# Substitutions in a minibinder against a putative pterin-4-alpha-carbinolamine dehydratase

The surface covered by the binder consisted of a helix, the exposed edge of a neighboring strand, and the loops at either end of that strand. It belonged to a putative bacterial pterin-4-alpha-carbinolamine dehydratase, and the binder was an 88-residue miniprotein.

Target sequence: MHQRLNSTEIDQGLKQLHNWTLDAHNASIHNEWEFDSFKSAMRFFLKIGELAEKLDHHPELLSNFRHIKIRLMTHDAYGLTCKDFELAIEIDQLIKQEFSAHLS

Starting binder sequence: SKELELLREVFKAFVKMGYLIVIERRNKDGSSKIWIVDPKDPDALDKVDDIIDELLGNPNLKSVQAAEQKPGVNSAMYLNLPMDEASN

Computed backbone of the complex, before any changes:
Amino acid sequence: MHQRLNSTEIDQGLKQLHNWTLDAHNASIHNEWEFDSFKSAMRFFLKIGELAEKLDHHPELLSNFRHIKIRLMTHDAYGLTCKDFELAIEIDQLIKQEFSAHLS
Amino acid sequence: SKELELLREVFKAFVKMGYLIVIERRNKDGSSKIWIVDPKDPDALDKVDDIIDELLGNPNLKSVQAAEQKPGVNSAMYLNLPMDEASN
């Protein structure tokens, strides 16, 4: 069981990320992107699935057409753990490396 | 369409990962249709196919019976589809 991070650890983790927002209860982080097409947004979801399986950590996913929001938390810890930040880092890299040309 | 076939692939992958899938599509009259796929339902993958076939305009679906179970949520995927693509 991964241990819930404290506020100092969360702040340090957020400094490594790009545009992730901490919720008001310090229990989850989220980010969002506007893709240039529904097709590219769905391909992004497939890549997120691959990362989730690789890291054994599964985010909450929301799509409003081409607008994608991802929320990360560790339910067993009732908040954020190192696994959330590990996945967030990989998502930032995925966007940068494979999807930056597909953002509006 | 190619986009709906891609969506079929997405839904099946995430069902296999244990995601609850909630899909909403607004109709032109302002009402909405909502589909829910419970990943613990043994017919979940068939229900994905039924939903995609319905979205492709295949009204002769041999629809799977409604599962009224409330799933134990591990992870969730929520999709809000555009109104008939023509409203984009």

In the starting model, the binder's first helix lay against the target helix from F38 to E53, while its fourth strand paired with the target backbone at L61, S63 and F65. Each mutant was compared with the parent, meaning the best design up to that point. All structures and binding effects described here were computed, and none was measured in an experiment.

## N74→Y

Binder N74, in the loop before the fourth strand, only grazed target H75. Replacing it with tyrosine was predicted to destabilize the complex. Y74 found no consistent partner on the target, so the ring apparently added bulk with nothing in return, although the contacts did not fully explain the loss.

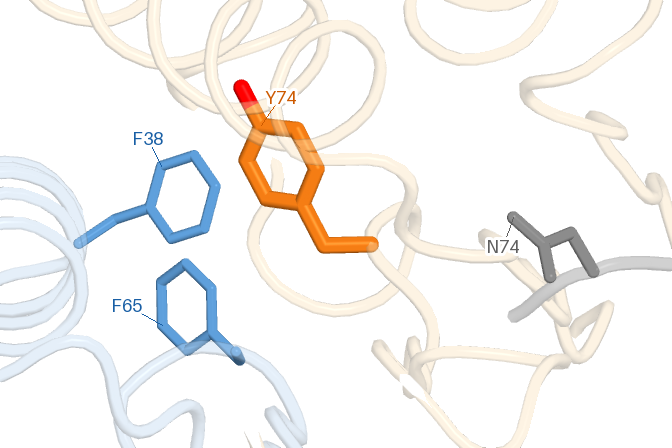
N74→Y with target F38 and F65, the old binder overlaid on the new pose; in the close-ups the old side chain is gray, the new one orange and target residues blue. These views use one predicted model apiece and draw its polar contacts as dashes; some don't hold up in repeat predictions, and the text doesn't count them.

## L6→A

L6, in the binder's first helix, rested against target K39 and M42. The alanine mutant ranked far worse. It could not be placed on the target with confidence, which left its contacts unknown. A methyl group probably could not cover the nonpolar surface that leucine had reached.

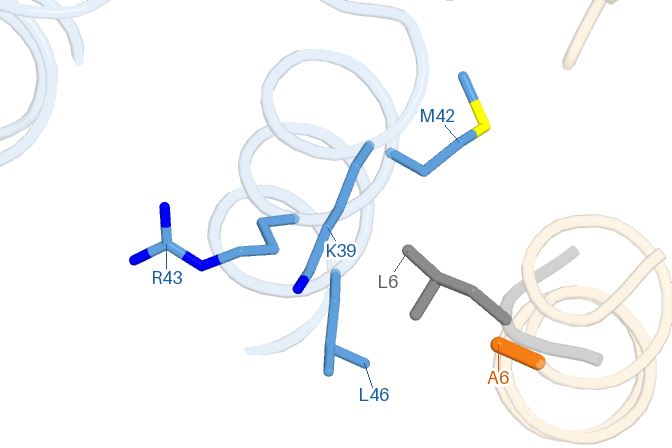
L6→A beside target K39, M42, R43 and L46.

## Y19→W

Y19, in a binder loop just past the first helix, lay against target H58, P59 and L61 and hydrogen-bonded to the P59 backbone. Tryptophan was predicted to be deleterious.

W19 kept those neighbors, reached A52, and exchanged the P59 hydrogen bond for one to E53. Elsewhere, binder A76 lost its backbone pairing with target L61, and binder V10 left target F45. The larger ring may have improved its own packing at the expense of the strand pairing.

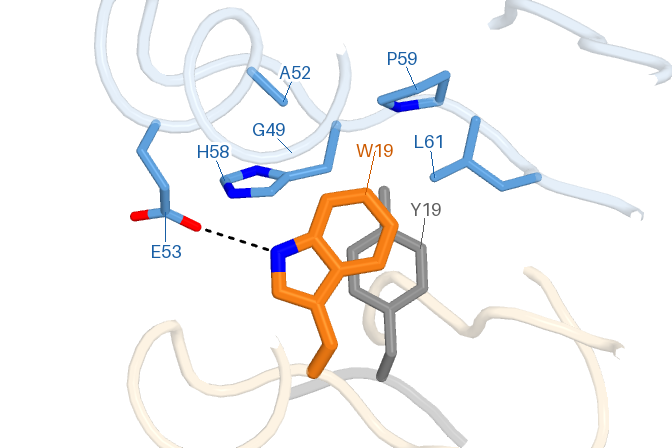
Y19→W among target G49, A52, E53, H58, P59 and L61.

## S75→A

Binder loop residue S75 brushed target H58 and P59. Removing its hydroxyl was predicted to be neutral. A75 still skimmed H58, suggesting that the hydroxyl contributed little in this parent.

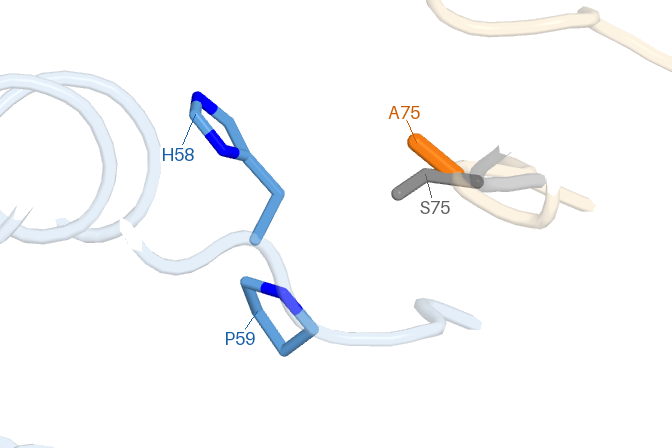
S75→A next to target H58 and P59.

## N74→R

Arginine was tried at binder N74, which had only slight contact with target H75. The mutant ranked about the same as the parent. R74 formed a salt bridge with target E53 and both packed against and hydrogen-bonded to H58, while binder S75 gained hydrogen bonds to the target backbone. Such exposed polar contacts may only repay the cost of displacing water and ordering a long side chain.

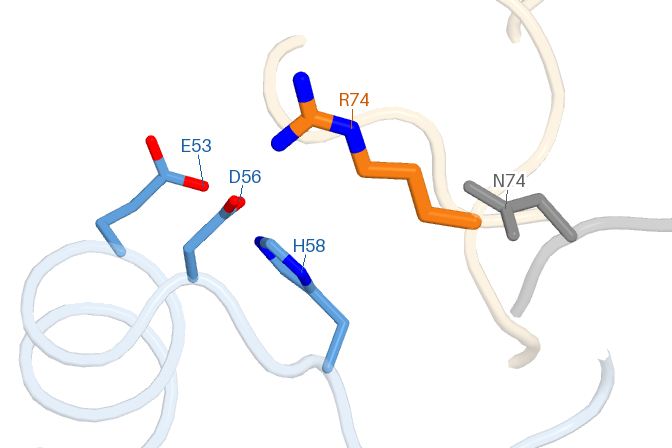
N74→R with target E53, D56 and H58.

## E85→L

E85, in the binder's third helix, had no lasting contact with the target. Leucine was predicted to stabilize the complex, and this mutant became the parent.

L85 packed against target F38, whose ring was a more natural partner for a hydrocarbon than for a carboxylate. Covering it likely accounted for part of the gain. At the other end of the interface, binder N74 and S75 also settled against target H58, and S75 hydrogen-bonded to the P59 backbone.

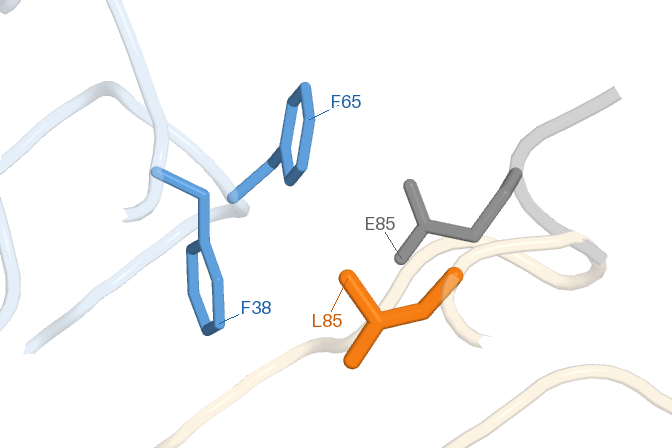
E85→L near target F38 and F65.

## E68→F

E68, on the binder's third strand, made no regular contact with the target. Phenylalanine was predicted to be highly advantageous, and it was carried forward together with L85.

F68 packed against target F45, and the binder's first helix shifted its contacts. Binder L6 gained target F38, F14 gained L46, and M17 gained E50, whereas L6 and L7 left M42 and E9 left L46. Replacing a charge with an aromatic ring probably filled out the nonpolar center of the interface and let the helix sit differently.

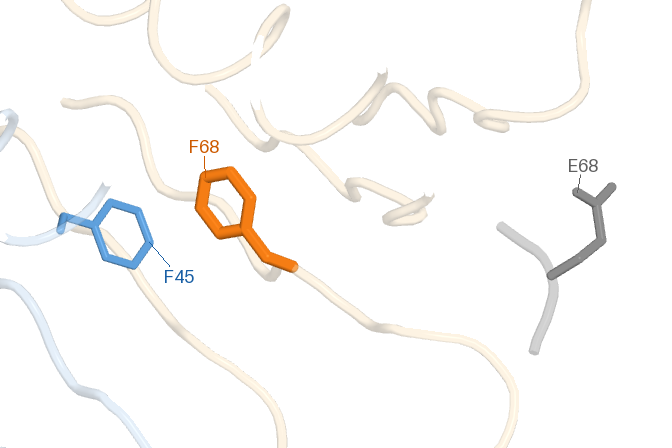
E68→F with target F45, the old binder overlaid on the new pose.

## M77→T

M77, on the binder's pairing strand, touched target F45, P59 and L61. Threonine was predicted to be tolerated, without improving on the parent. T77 retained F45 and L61 but fell short of P59, which binder S75 now touched. The reach of methionine therefore seemed dispensable.

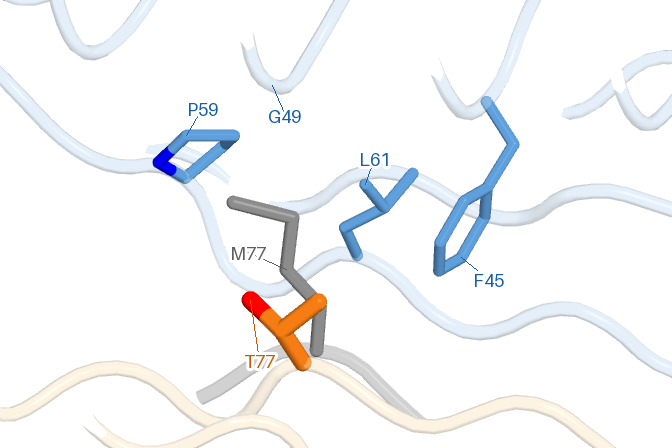
M77→T among target F45, G49, P59 and L61.

## F68→M

Binder F68, which lay against target F45, was exchanged for methionine. This was predicted to destabilize the complex severely.

M68 had no persistent target contact, and the first helix largely returned to its earlier arrangement, with binder L6 and L7 on target M42 and E9 on L46. Since neither glutamate nor methionine held F45, nonpolar character alone appeared insufficient. The broad, rigid ring was the likely requirement.

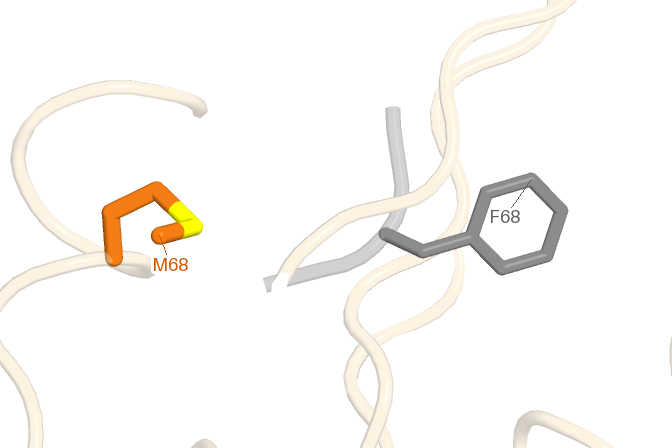
F68→M, the old binder overlaid on the new pose, with no target residue near enough to be drawn.

## V73→A

Binder loop residue V73 leaned on target H58. Trimming it to alanine left the ranking essentially unchanged. A73 still touched H58, and binder K70 joined it there, which may have offset the hydrogen bonds that binder Y19 and S75 lost to that histidine.

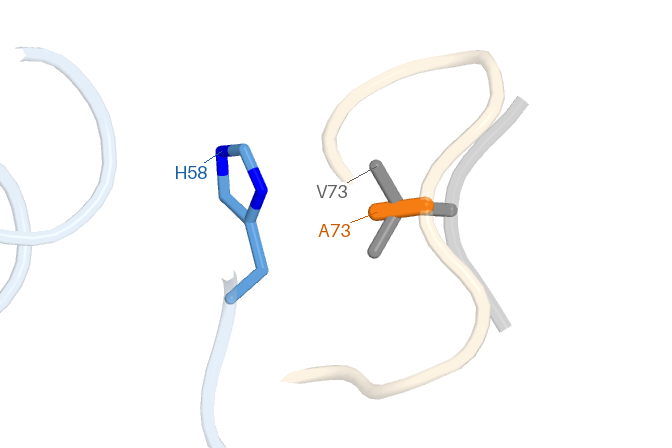
V73→A against target H58.

## L85→M

In the current parent, binder L85 rested on target F65 instead of F38. Methionine was predicted to have a neutral effect. M85 also lay on F65, so this position, unlike position 68, seemed to accept either nonpolar shape.

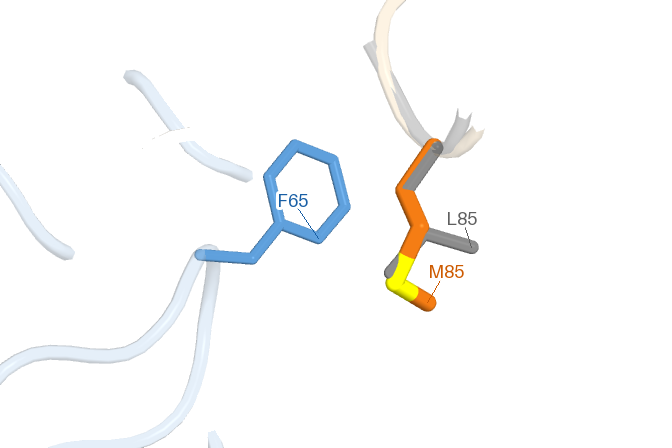
L85→M beside target F65.

## M17→F

M17, in the binder's first helix, covered target G49, E50 and E53. The phenylalanine mutant ranked level with the parent. F17 covered the same residues, while binder Y19 lost its hydrogen bonds to target E53 and H58. This partly charged stretch may have offered a ring little extra nonpolar surface to bury.

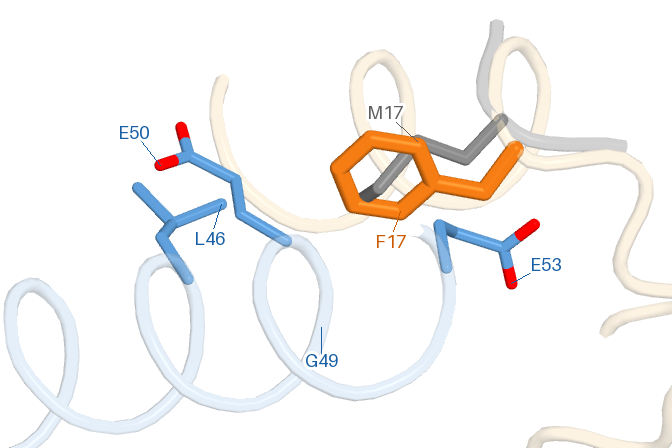
M17→F with target L46, G49, E50 and E53.

## F14→Y

Binder F14, in the same helix, packed against target F45, L46 and G49. Adding a hydroxyl was predicted to be tolerated but no better. Y14 kept that packing and hydrogen-bonded to the backbone at F45 and G49. Backbone groups in a helix are mostly satisfied already, which could explain the lack of benefit, as could the contacts lost by binder M17 and Y19.

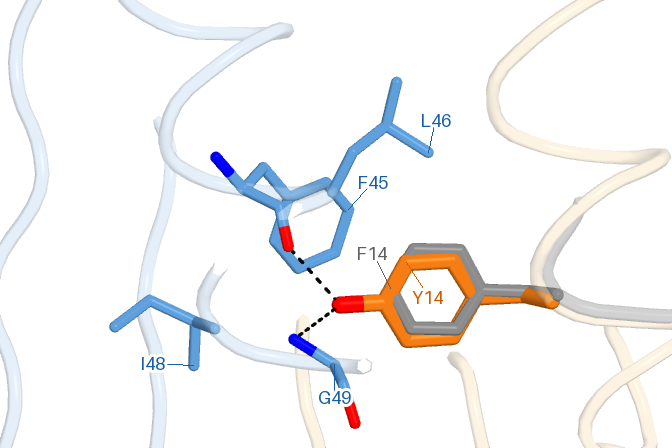
F14→Y against target F45, L46, I48 and G49.

## N80→L

Binder N80 paired through its backbone with target S63 and F65, and it also touched and hydrogen-bonded to N64. Leucine made no appreciable difference to predicted stability. L80 preserved the pairing and the packing while giving up the N64 hydrogen bond, implying that the main chain mattered more here than the amide.

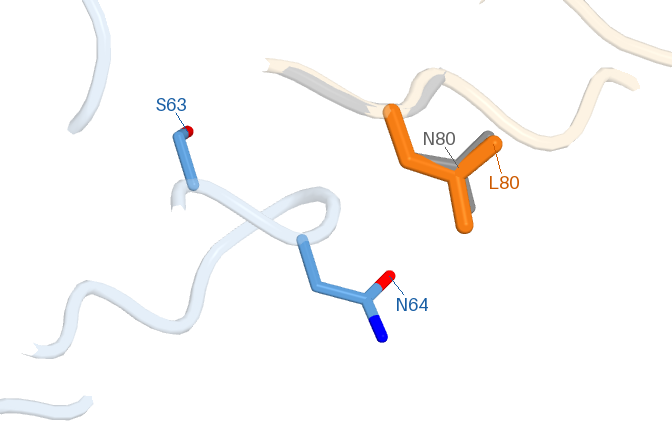
N80→L alongside target S63 and N64.

## S75→T

By this stage, binder S75 hydrogen-bonded to the target backbone at H58 and P59. Threonine was predicted to be neutral. T75 kept both bonds and added packing against P59 and E60, while binder Y19 lost its bond to H58. The extra methyl evidently fitted but seemed to contribute little.

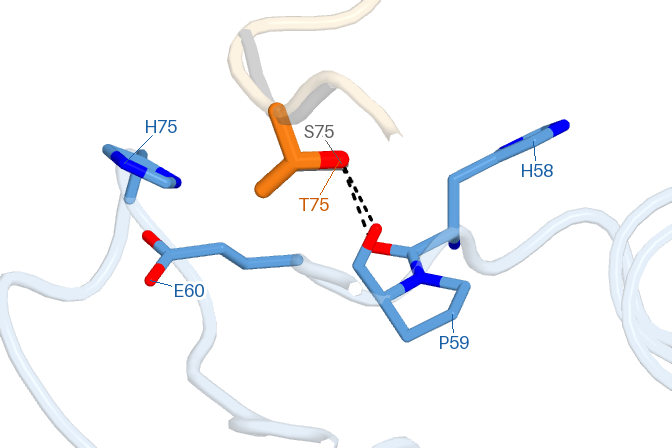
S75→T with target H58, P59, E60 and H75.

## N74→R

Binder N74 now packed against target H75, and arginine was tested in the parent carrying F68 and L85. The substitution was predicted to be very damaging.

R74 left H75 and made the same contacts with target E53 and H58 as it had earlier. However, the first helix slipped back toward its old arrangement, losing the contacts of binder L6 with target F38, F14 with L46, and M17 with E50. Arginine may have suited only that older fit, perhaps because binder K70 already paired with E53 in the newer one. A predicted neutral result in one parent did not transfer to another.

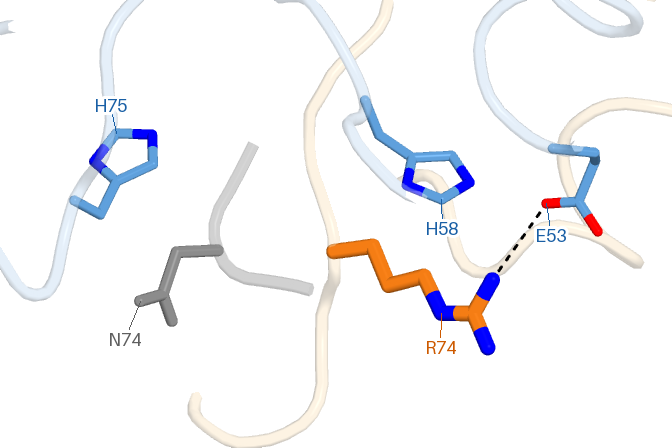
N74→R with target E53, H58 and H75.

## K70→Q

Binder loop residue K70 lay against target E53 and formed a salt bridge with it. The glutamine mutant ranked on a par with the parent. Q70 hydrogen-bonded to E53 instead, suggesting that an uncharged polar partner was adequate.

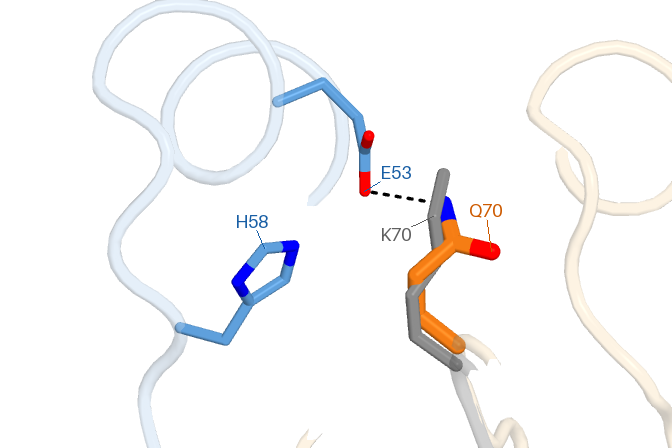
K70→Q near target E53 and H58.

## A76→H

A76, at the start of the binder's pairing strand, used its backbone to hydrogen-bond to target E60 and L61. Histidine was predicted to be neither beneficial nor deleterious. H76 retained those bonds and its ring added no target contact, consistent with a position that worked through its main chain.

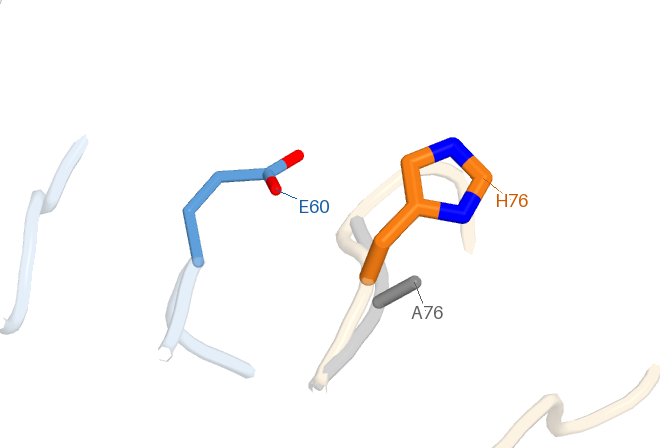
A76→H beside target E60.

## M77→F

Binder M77, in contact with target F45, P59 and L61, was replaced with phenylalanine. The predicted stability of the complex barely moved. F77 kept those partners and also reached I48 and G49. With threonine, methionine and phenylalanine ranking alike, the shared contacts with F45 and L61 appeared sufficient.

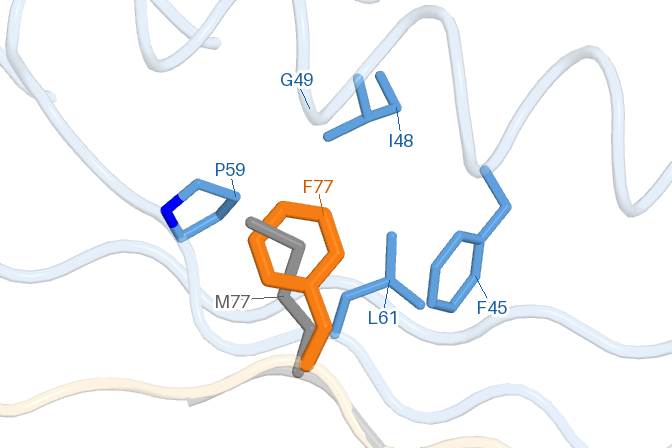
M77→F among target F45, I48, G49, P59 and L61.

## The resulting design

The best design overall carried E68→F/E85→L. It ranked far better than the starting binder, and its interface was predicted with confidence.

Final binder sequence: SKELELLREVFKAFVKMGYLIVIERRNKDGSSKIWIVDPKDPDALDKVDDIIDELLGNPNLKSVQAAFQKPGVNSAMYLNLPMDLASN

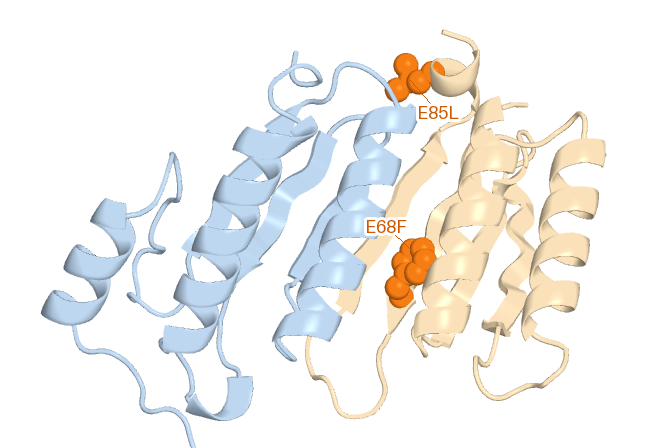
The whole final complex, with the target pale blue, the binder pale orange, and side chains that differ from the start shown as orange spheres.

## What the predictions favor on this target

The predictions favored nonpolar coverage of target F38, F45 and F65. Binder position 68 did best with an aromatic ring against F45, and methionine was no replacement. Position 85 preferred a nonpolar side chain to glutamate, with leucine and methionine serving equally. Along the first helix, L6, L7, V10, F14 and M17 covered the target helix. Position 6 needed more than alanine, while 14 accepted tyrosine and 17 accepted phenylalanine.

Backbone pairing of binder residues 76, 78 and 80 with the target's edge strand formed the other main part of the modelled interface. The side chains tested along that strand, at 76, 77 and 80, could vary with little predicted effect.

Around target E53 and H58, modest changes at binder positions 70, 73 and 75 were tolerated, but additional polar contacts brought no predicted gain. The models favored keeping tyrosine at 19 and asparagine at 74. They argued against tryptophan at 19, tyrosine at 74, and arginine at 74 once F68 and L85 were present. A new hydrogen bond or salt bridge was a poor trade when the strand pairing or the helix packing gave way with it.